Q: The target is peptide methionine sulfoxide reductase MsrA: MDKARFAMGCFWGSEAAFRHLPGVTATTVGYSGGSTVDPTYKQVCSNRTGHAETVEVEFDPGVVSYEKLLDVFWENHDPTTLDRQGPDVGSQYRSAIFYLTPAQEAAARASKQALETSGALHRPVVTTITPAAPFYRAEEYHQQYLEKNGMAACHMPSR

The starting nanobody, numbered sequentially, is: EVQLVESGGGLVQPGGSLRLSCAASGRTDSISITGWFRQAPGQEREFVALILIAIGITDYSDSAKGRFTISRDNAKNTVYLQMNSLKPEDTGVYFCAALSSLRRGYDYWGQGTQVTVSS

Structure prediction before any mutation:
Amino acid sequence: MDKARFAMGCFWGSEAAFRHLPGVTATTVGYSGGSTVDPTYKQVCSNRTGHAETVEVEFDPGVVSYEKLLDVFWENHDPTTLDRQGPDVGSQYRSAIFYLTPAQEAAARASKQALETSGALHRPVVTTITPAAPFYRAEEYHQQYLEKNGMAACHMPSR
Amino acid sequence: EVQLVESGGGLVQPGGSLRLSCAASGRTDSISITGWFRQAPGQEREFVALILIAIGITDYSDSAKGRFTISRDNAKNTVYLQMNSLKPEDTGVYFCAALSSLRRGYDYWGQGTQVTVSS
Repeated sequence: MDKARFAMGCFWGSEAAFRHLPGVTATTVGYSGGSTVDPTYKQVCSNRTGHAETVEVEFDPGVVSYEKLLDVFWENHDPTTLDRQGPDVGSQYRSAIFYLTPAQEAAARASKQALETSGALHRPVVTTITPAAPFYRAEEYHQQYLEKNGMAACHMPSR
Repeated sequence: EVQLVESGGGLVQPGGSLRLSCAASGRTDSISITGWFRQAPGQEREFVALILIAIGITDYSDSAKGRFTISRDNAKNTVYLQMNSLKPEDTGVYFCAALSSLRRGYDYWGQGTQVTVSS
């Protein structure tokens, strides 16, 4: 089993985008890319920790490729808005790929370049591609939030 | 394998409104983005608006922002462009376009619907 980490806005919706994809064996939502250790959700929402809301996807590479996970990533958020995702404003909602291996870095950079050259989007892609930093699992009530609550909404309450 | 049909164009006075529809058929589950483009006589085709089908996130050209609204009805496989406060500069043929692969861009195009804004 391999792992992949993506920040693509509110992690409730991020998890939902991957959780039932064939070949995905587990999803975990958390915080990554910032400077503080073991942050709480409230601390991350201050926008002073530098952490992004991040989904970690565990997958069977014999069933689903990292490149397919990248396609899901690009198709399920707006990667053109710096430090925001739709109505959710703040660096915690930024678009980012946290690569775990050199192969993941190469694939991520190639997929970003292909997206930029395709003309599919009106604005430049602002997604950062950086090495994986420590991943901090979010509080249990955040895990599988949409599934547990039967909600159609893909957004965290901003207030 | 995807067909797009625009409707809702017509003649309207400046300041008026129109609602365009883009009905999709065929392999509609493969569509990732639907966009609206327009072409005035003697001009290149230009971007108006797009919507990411899965999540409903939208973007607009500078000329459309604040006046036009793109929306979707996934049950009907239809995307709409509500155009308000229309100006003569909005005159042209409006095309909807769809893509199924972000790497290839817009693969499917409708035949267009004419919008004319004049007194």

A: All structures and effects on binding here are computational predictions, not measurements.

Q: What does R103V in the binder's CDR3 do?

A: It comes out behind in the prediction, so the starting design remains the baseline. Arg103 forms a salt bridge with the target's Asp71 and rests against its Ala114. Valine cannot pair with that charge, and the mutant has no reliable pose.

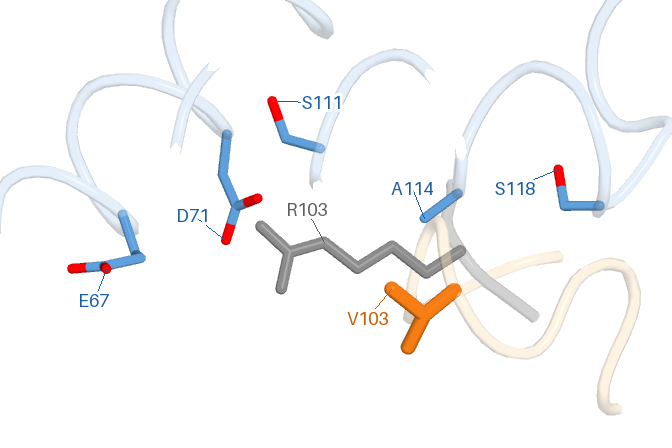
R103V near target Asp71 and Ala114, with the old side chain gray, the new one orange and target residues blue. Only one of the repeated predictions is pictured each time, with dashes for its possible hydrogen bonds; only those that persist from model to model count as bonds in the text.

Q: And Y106L in the same loop?

A: This mutant falls behind the baseline. Tyr106 lies against the target's Ala120 and hydrogen-bonds to its backbone. Leucine lacks both the ring and the hydroxyl, which may be why its placement is uncertain.

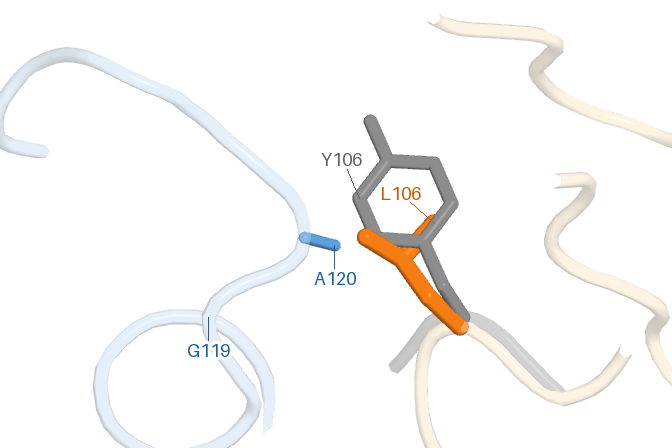
Y106L laid onto the baseline pose, beside target Gly119 and Ala120.

Q: How does R103L fare?

A: The prediction puts it behind, with no dependable pose. Leucine is longer than valine but equally uncharged, so it probably gives up the bridge to the target's Asp71 with too little in return.

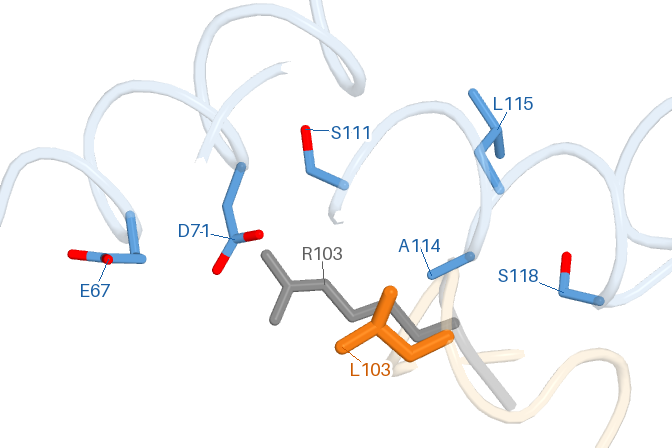
R103L with target Asp71, Ala114 and Leu115.

Q: What about G105L, also in CDR3?

A: It comes out behind. Gly105 only grazes the target's Ser118, and the leucine mutant cannot be placed with confidence. A side chain may crowd this spot, or the loop may need glycine's backbone freedom.

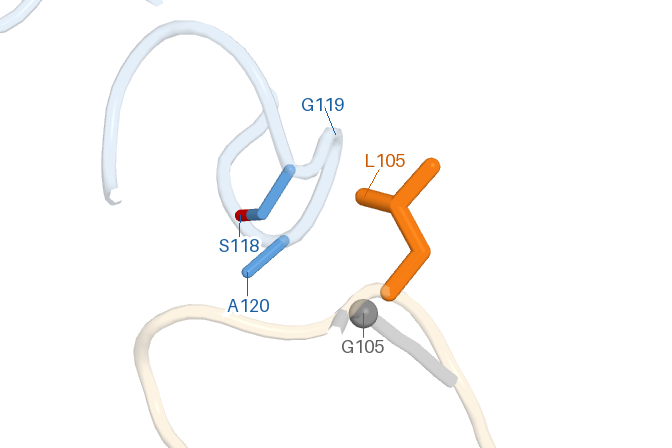
G105L overlaid on the baseline pose, near target Ser118, Gly119 and Ala120.

Q: What happens with I55S and D59E together in CDR2?

A: The pair lands behind, without a trustworthy pose. In the baseline, Ile55 packs against target Asn76 and His77, while Asp59 touches target His122 and forms a salt bridge with Arg123. Serine offers less packing surface, and glutamate holds the charge farther out. Either could be responsible.

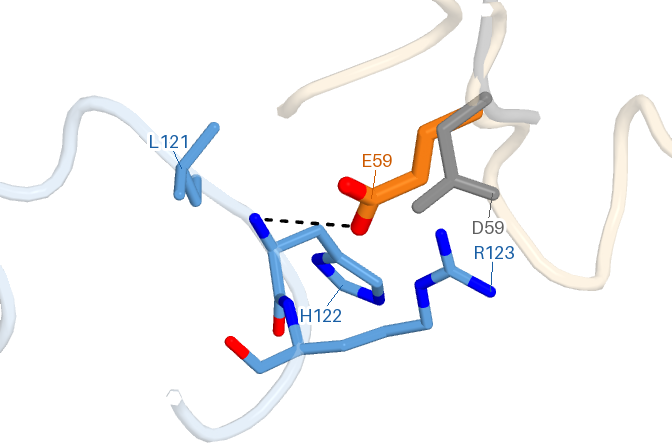
D59E with target Leu121, His122 and Arg123.

Q: And D59N alone?

A: It also trails in the prediction. Asparagine keeps roughly aspartate's shape but drops its charge, suggesting that attraction to the target's Arg123 matters. The new contacts are too uncertain to confirm this.

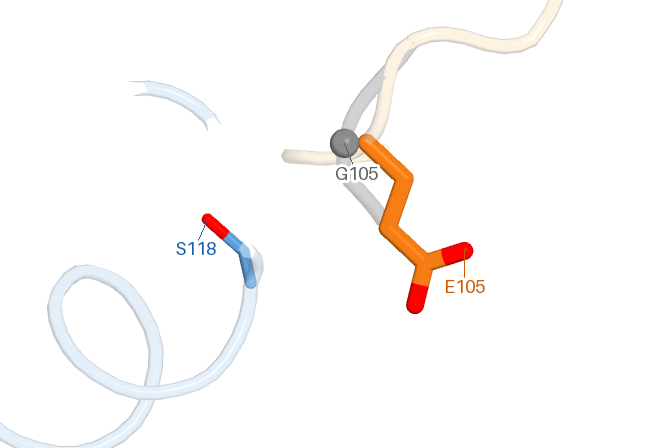
D59N laid onto the baseline pose, beside target His122 and Arg123.

Q: What does I57L in CDR2 do?

A: It comes out ahead.

Q: Taking the mutants in their proper order, G105E comes before both D59N and I57L. How does it fare?

A: G105E comes out behind the starting design. It puts a charged side chain where glycine just brushes the target's Ser118, and no clear pose emerges. Since oily leucine also loses, size or backbone shape seems a likelier cause than charge.

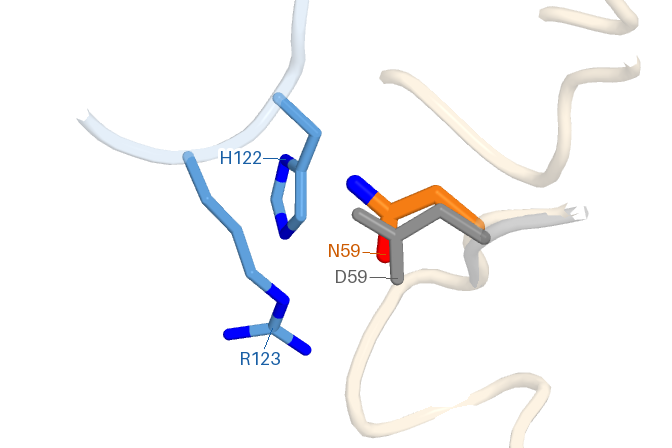
D59N overlaid on the starting pose near target His122 and Arg123, whereas the preceding close-up in fact shows G105E overlaid near target Ser118.

Q: Returning to I57L, what changes?

A: Being ahead in the prediction, it becomes the baseline. Leucine packs against the target's Asp78, as isoleucine does. The gains appear elsewhere: binder Leu52 now meets target Glu75, Leu102 meets target Ala120, and Arg103 meets target Ser111. Moving the side chain's branch away from the backbone may let the whole nanobody settle more closely.

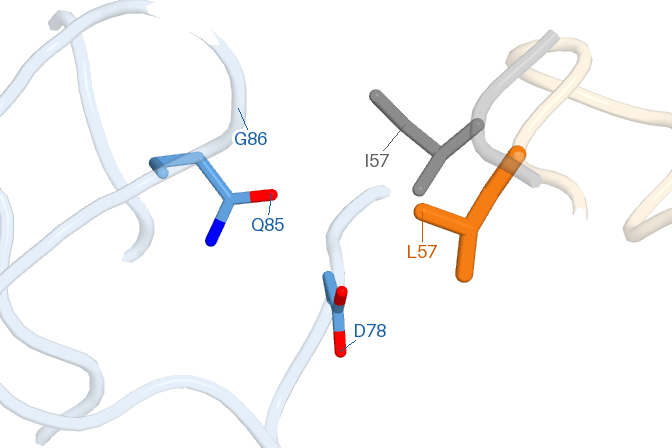
I57L with target Asp78, Gln85 and Gly86.

Q: What about G56V next door?

A: The prediction places it far ahead, and it joins I57L in the baseline. Neither glycine nor valine holds a steady target contact in this comparison, so contacts do not explain the gain. Valine might stiffen CDR2 in a useful shape.

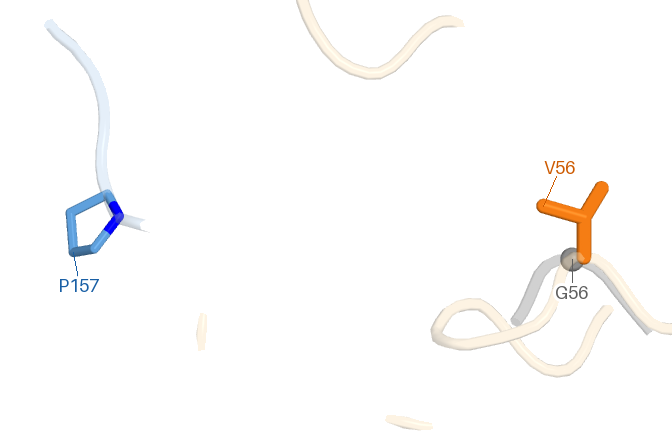
G56V with target Pro157.

Q: How do L50M and I55N fare together?

A: They come out far behind, with no reliable pose. In the baseline's CDR2, Leu50 packs against target Leu121, and Ile55 against target Asn76 and His77. Methionine is more flexible and asparagine more polar, so both could loosen the packing, but their effects cannot be separated.

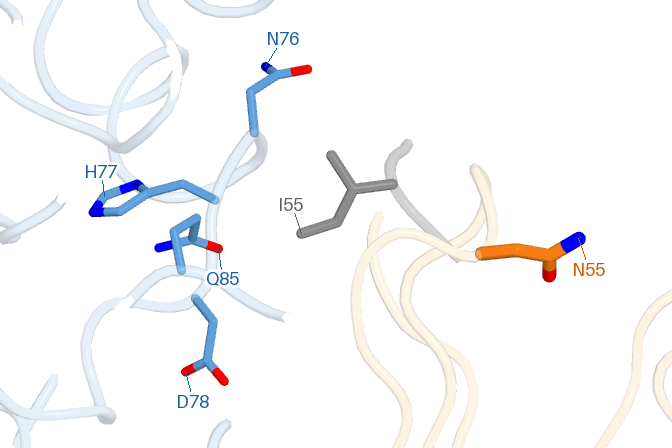
I55N overlaid on the baseline pose, near target Asn76, His77 and Asp78.

Q: And G105L on the present baseline?

A: It ends up far behind. Glycine's glancing contact with target Ser118 again gives way to an uncertain pose. The CDR2 edits apparently do nothing to make leucine acceptable here.

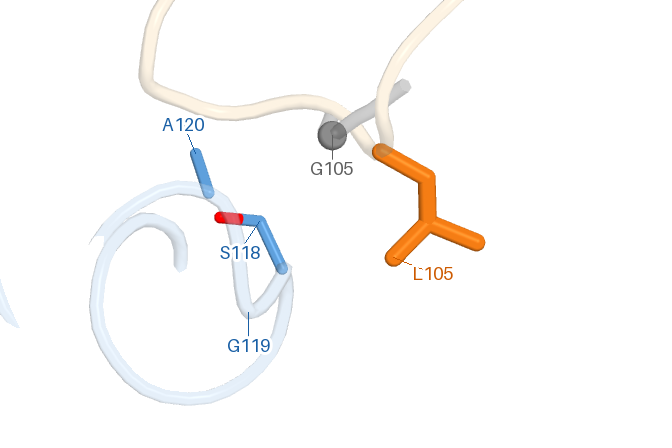
G105L with target Ser118, Gly119 and Ala120.

Q: What about L102M with G105H?

A: This mutant is far behind in the prediction and cannot be placed reliably. Leu102 sits in a hydrophobic patch of target Trp74, Leu115, Ala120 and Leu121, with a backbone hydrogen bond to target Ser118. Methionine may fit less snugly, but histidine also replaces the glycine beside Ser118, which could account for the loss alone.

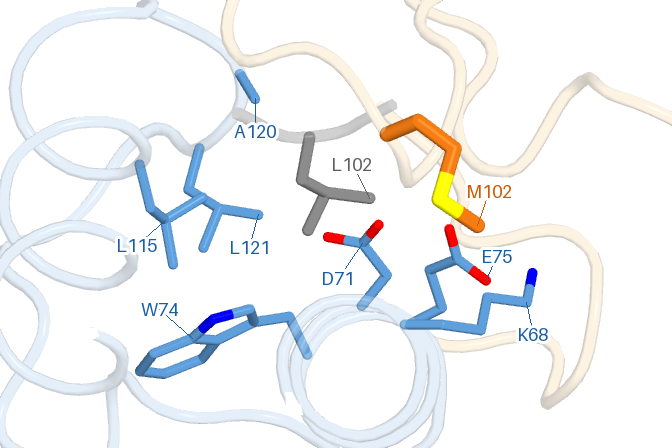
L102M laid onto the baseline pose, among target Trp74, Leu115, Ala120 and Leu121.

Q: What does L50I do by itself?

A: It drops far behind, leaving no dependable pose. Isoleucine matches leucine in size and oiliness, so the contact with target Leu121, or the binder's own local structure, probably depends on where the side chain branches.

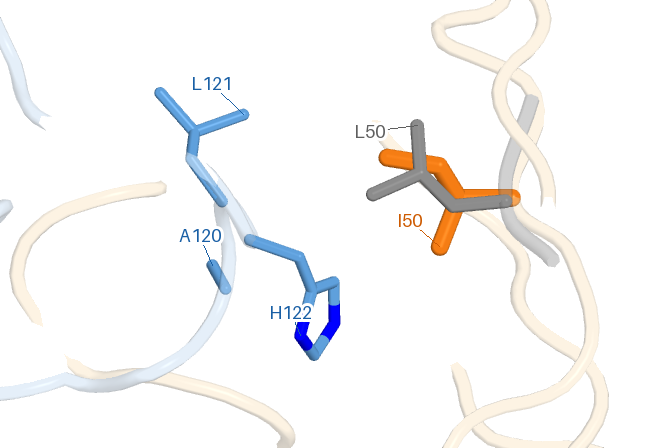
L50I with target Ala120, Leu121 and His122.

Q: And L52F in CDR2?

A: The prediction leaves it far behind. Leu52 rests against target Glu75, whereas phenylalanine reaches target His77, Asp78 and Leu121 instead. Touching more residues need not mean a better fit, and the rigid ring may disturb the surrounding packing.

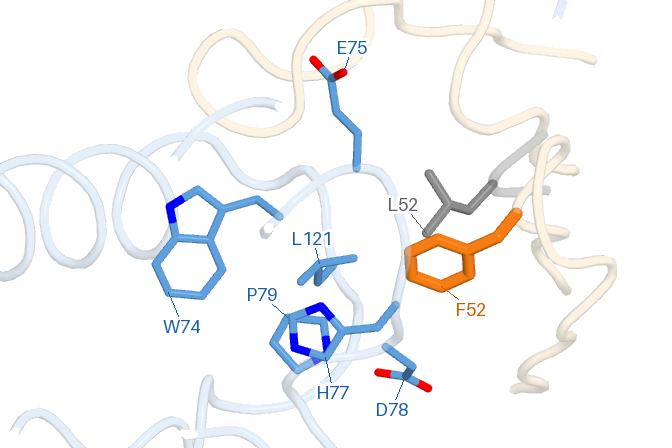
L52F with target Glu75, His77, Asp78 and Leu121.

Q: How about S32R in CDR1 together with R103T?

A: The pair comes out ahead, and both edits enter the baseline. Ser32 hydrogen-bonds to target Glu75, while Arg32 keeps the packing there and forms a salt bridge. Thr103 gives up the bridge to target Asp71 and the contact with Ser111, but packs against target Ala114 and Leu115. The Asp71 bridge is therefore dispensable in this setting. The new charge pair may compensate for it, though neither edit is tested alone.

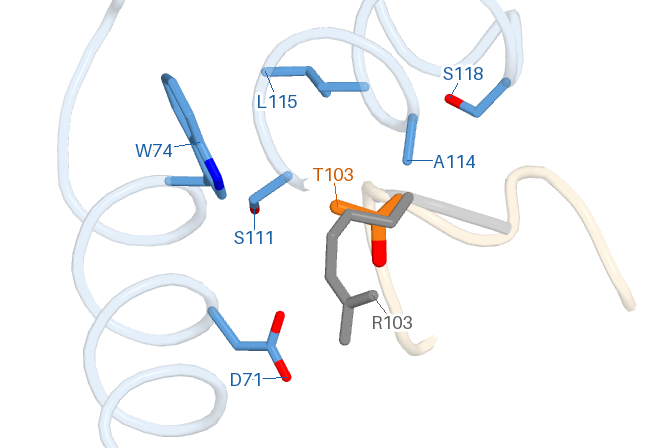
R103T with target Asp71, Ser111, Ala114 and Leu115.

Q: What happens with D59T?

A: It falls far behind in the prediction. Threonine still touches target Arg123, but trades the salt bridge for a hydrogen bond and loses contact with target His122. Binder Phe37 and Leu50 pick up His122, and binder Lys65 no longer sits near Arg123's like charge, while Tyr106 loses target Gly119. As with asparagine, the missing negative charge is a plausible cause.

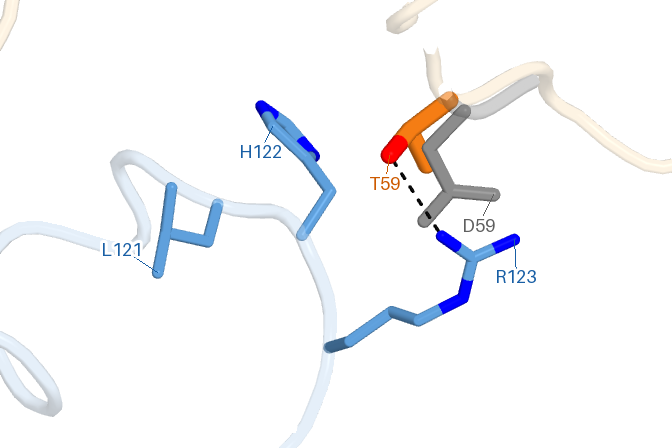
D59T with target Leu121, His122 and Arg123.

Q: Which design is best overall?

A: The one carrying S32R, G56V, I57L and R103T, which comes out far ahead of the start in the prediction: EVQLVESGGGLVQPGGSLRLSCAASGRTDSIRITGWFRQAPGQEREFVALILIAIVLTDYSDSAKGRFTISRDNAKNTVYLQMNSLKPEDTGVYFCAALSSLTRGYDYWGQGTQVTVSS

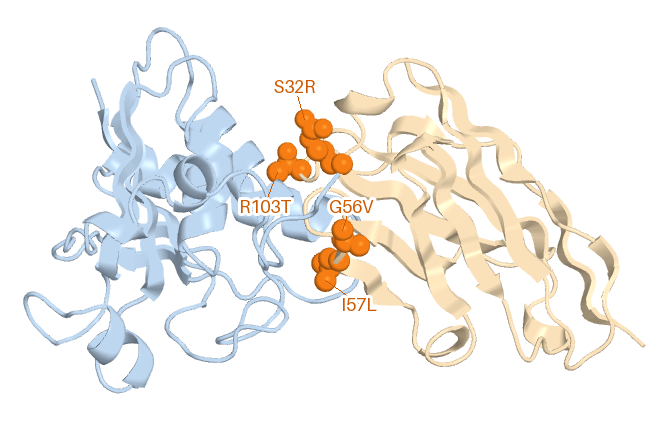
The final complex, with the target pale blue, the binder pale orange and side chains that differ from the start as orange spheres.

Q: What does this target want from a binder?

A: The predictions favor well-shaped hydrophobic packing supported by complementary charges. In CDR3, that means Leu102 against target Trp74, Leu115 and Ala120, and Tyr106 hydrogen-bonded to the Ala120 backbone. In CDR2, it means Leu50 on target Leu121, Leu52 on target Glu75 and Leu57 on target Asp78. Valine is favored at binder position 56, and in the final model it joins Ile55 against target Pro157.

For charge, the best design pairs Asp59 with target Arg123, and Arg32, introduced alongside Thr103, with target Glu75. In the binder, the predictions disfavor replacing Gly105, neutralizing Asp59, changing the branching at Leu50, putting phenylalanine at position 52, or swapping Arg103 for a purely hydrophobic residue on its own.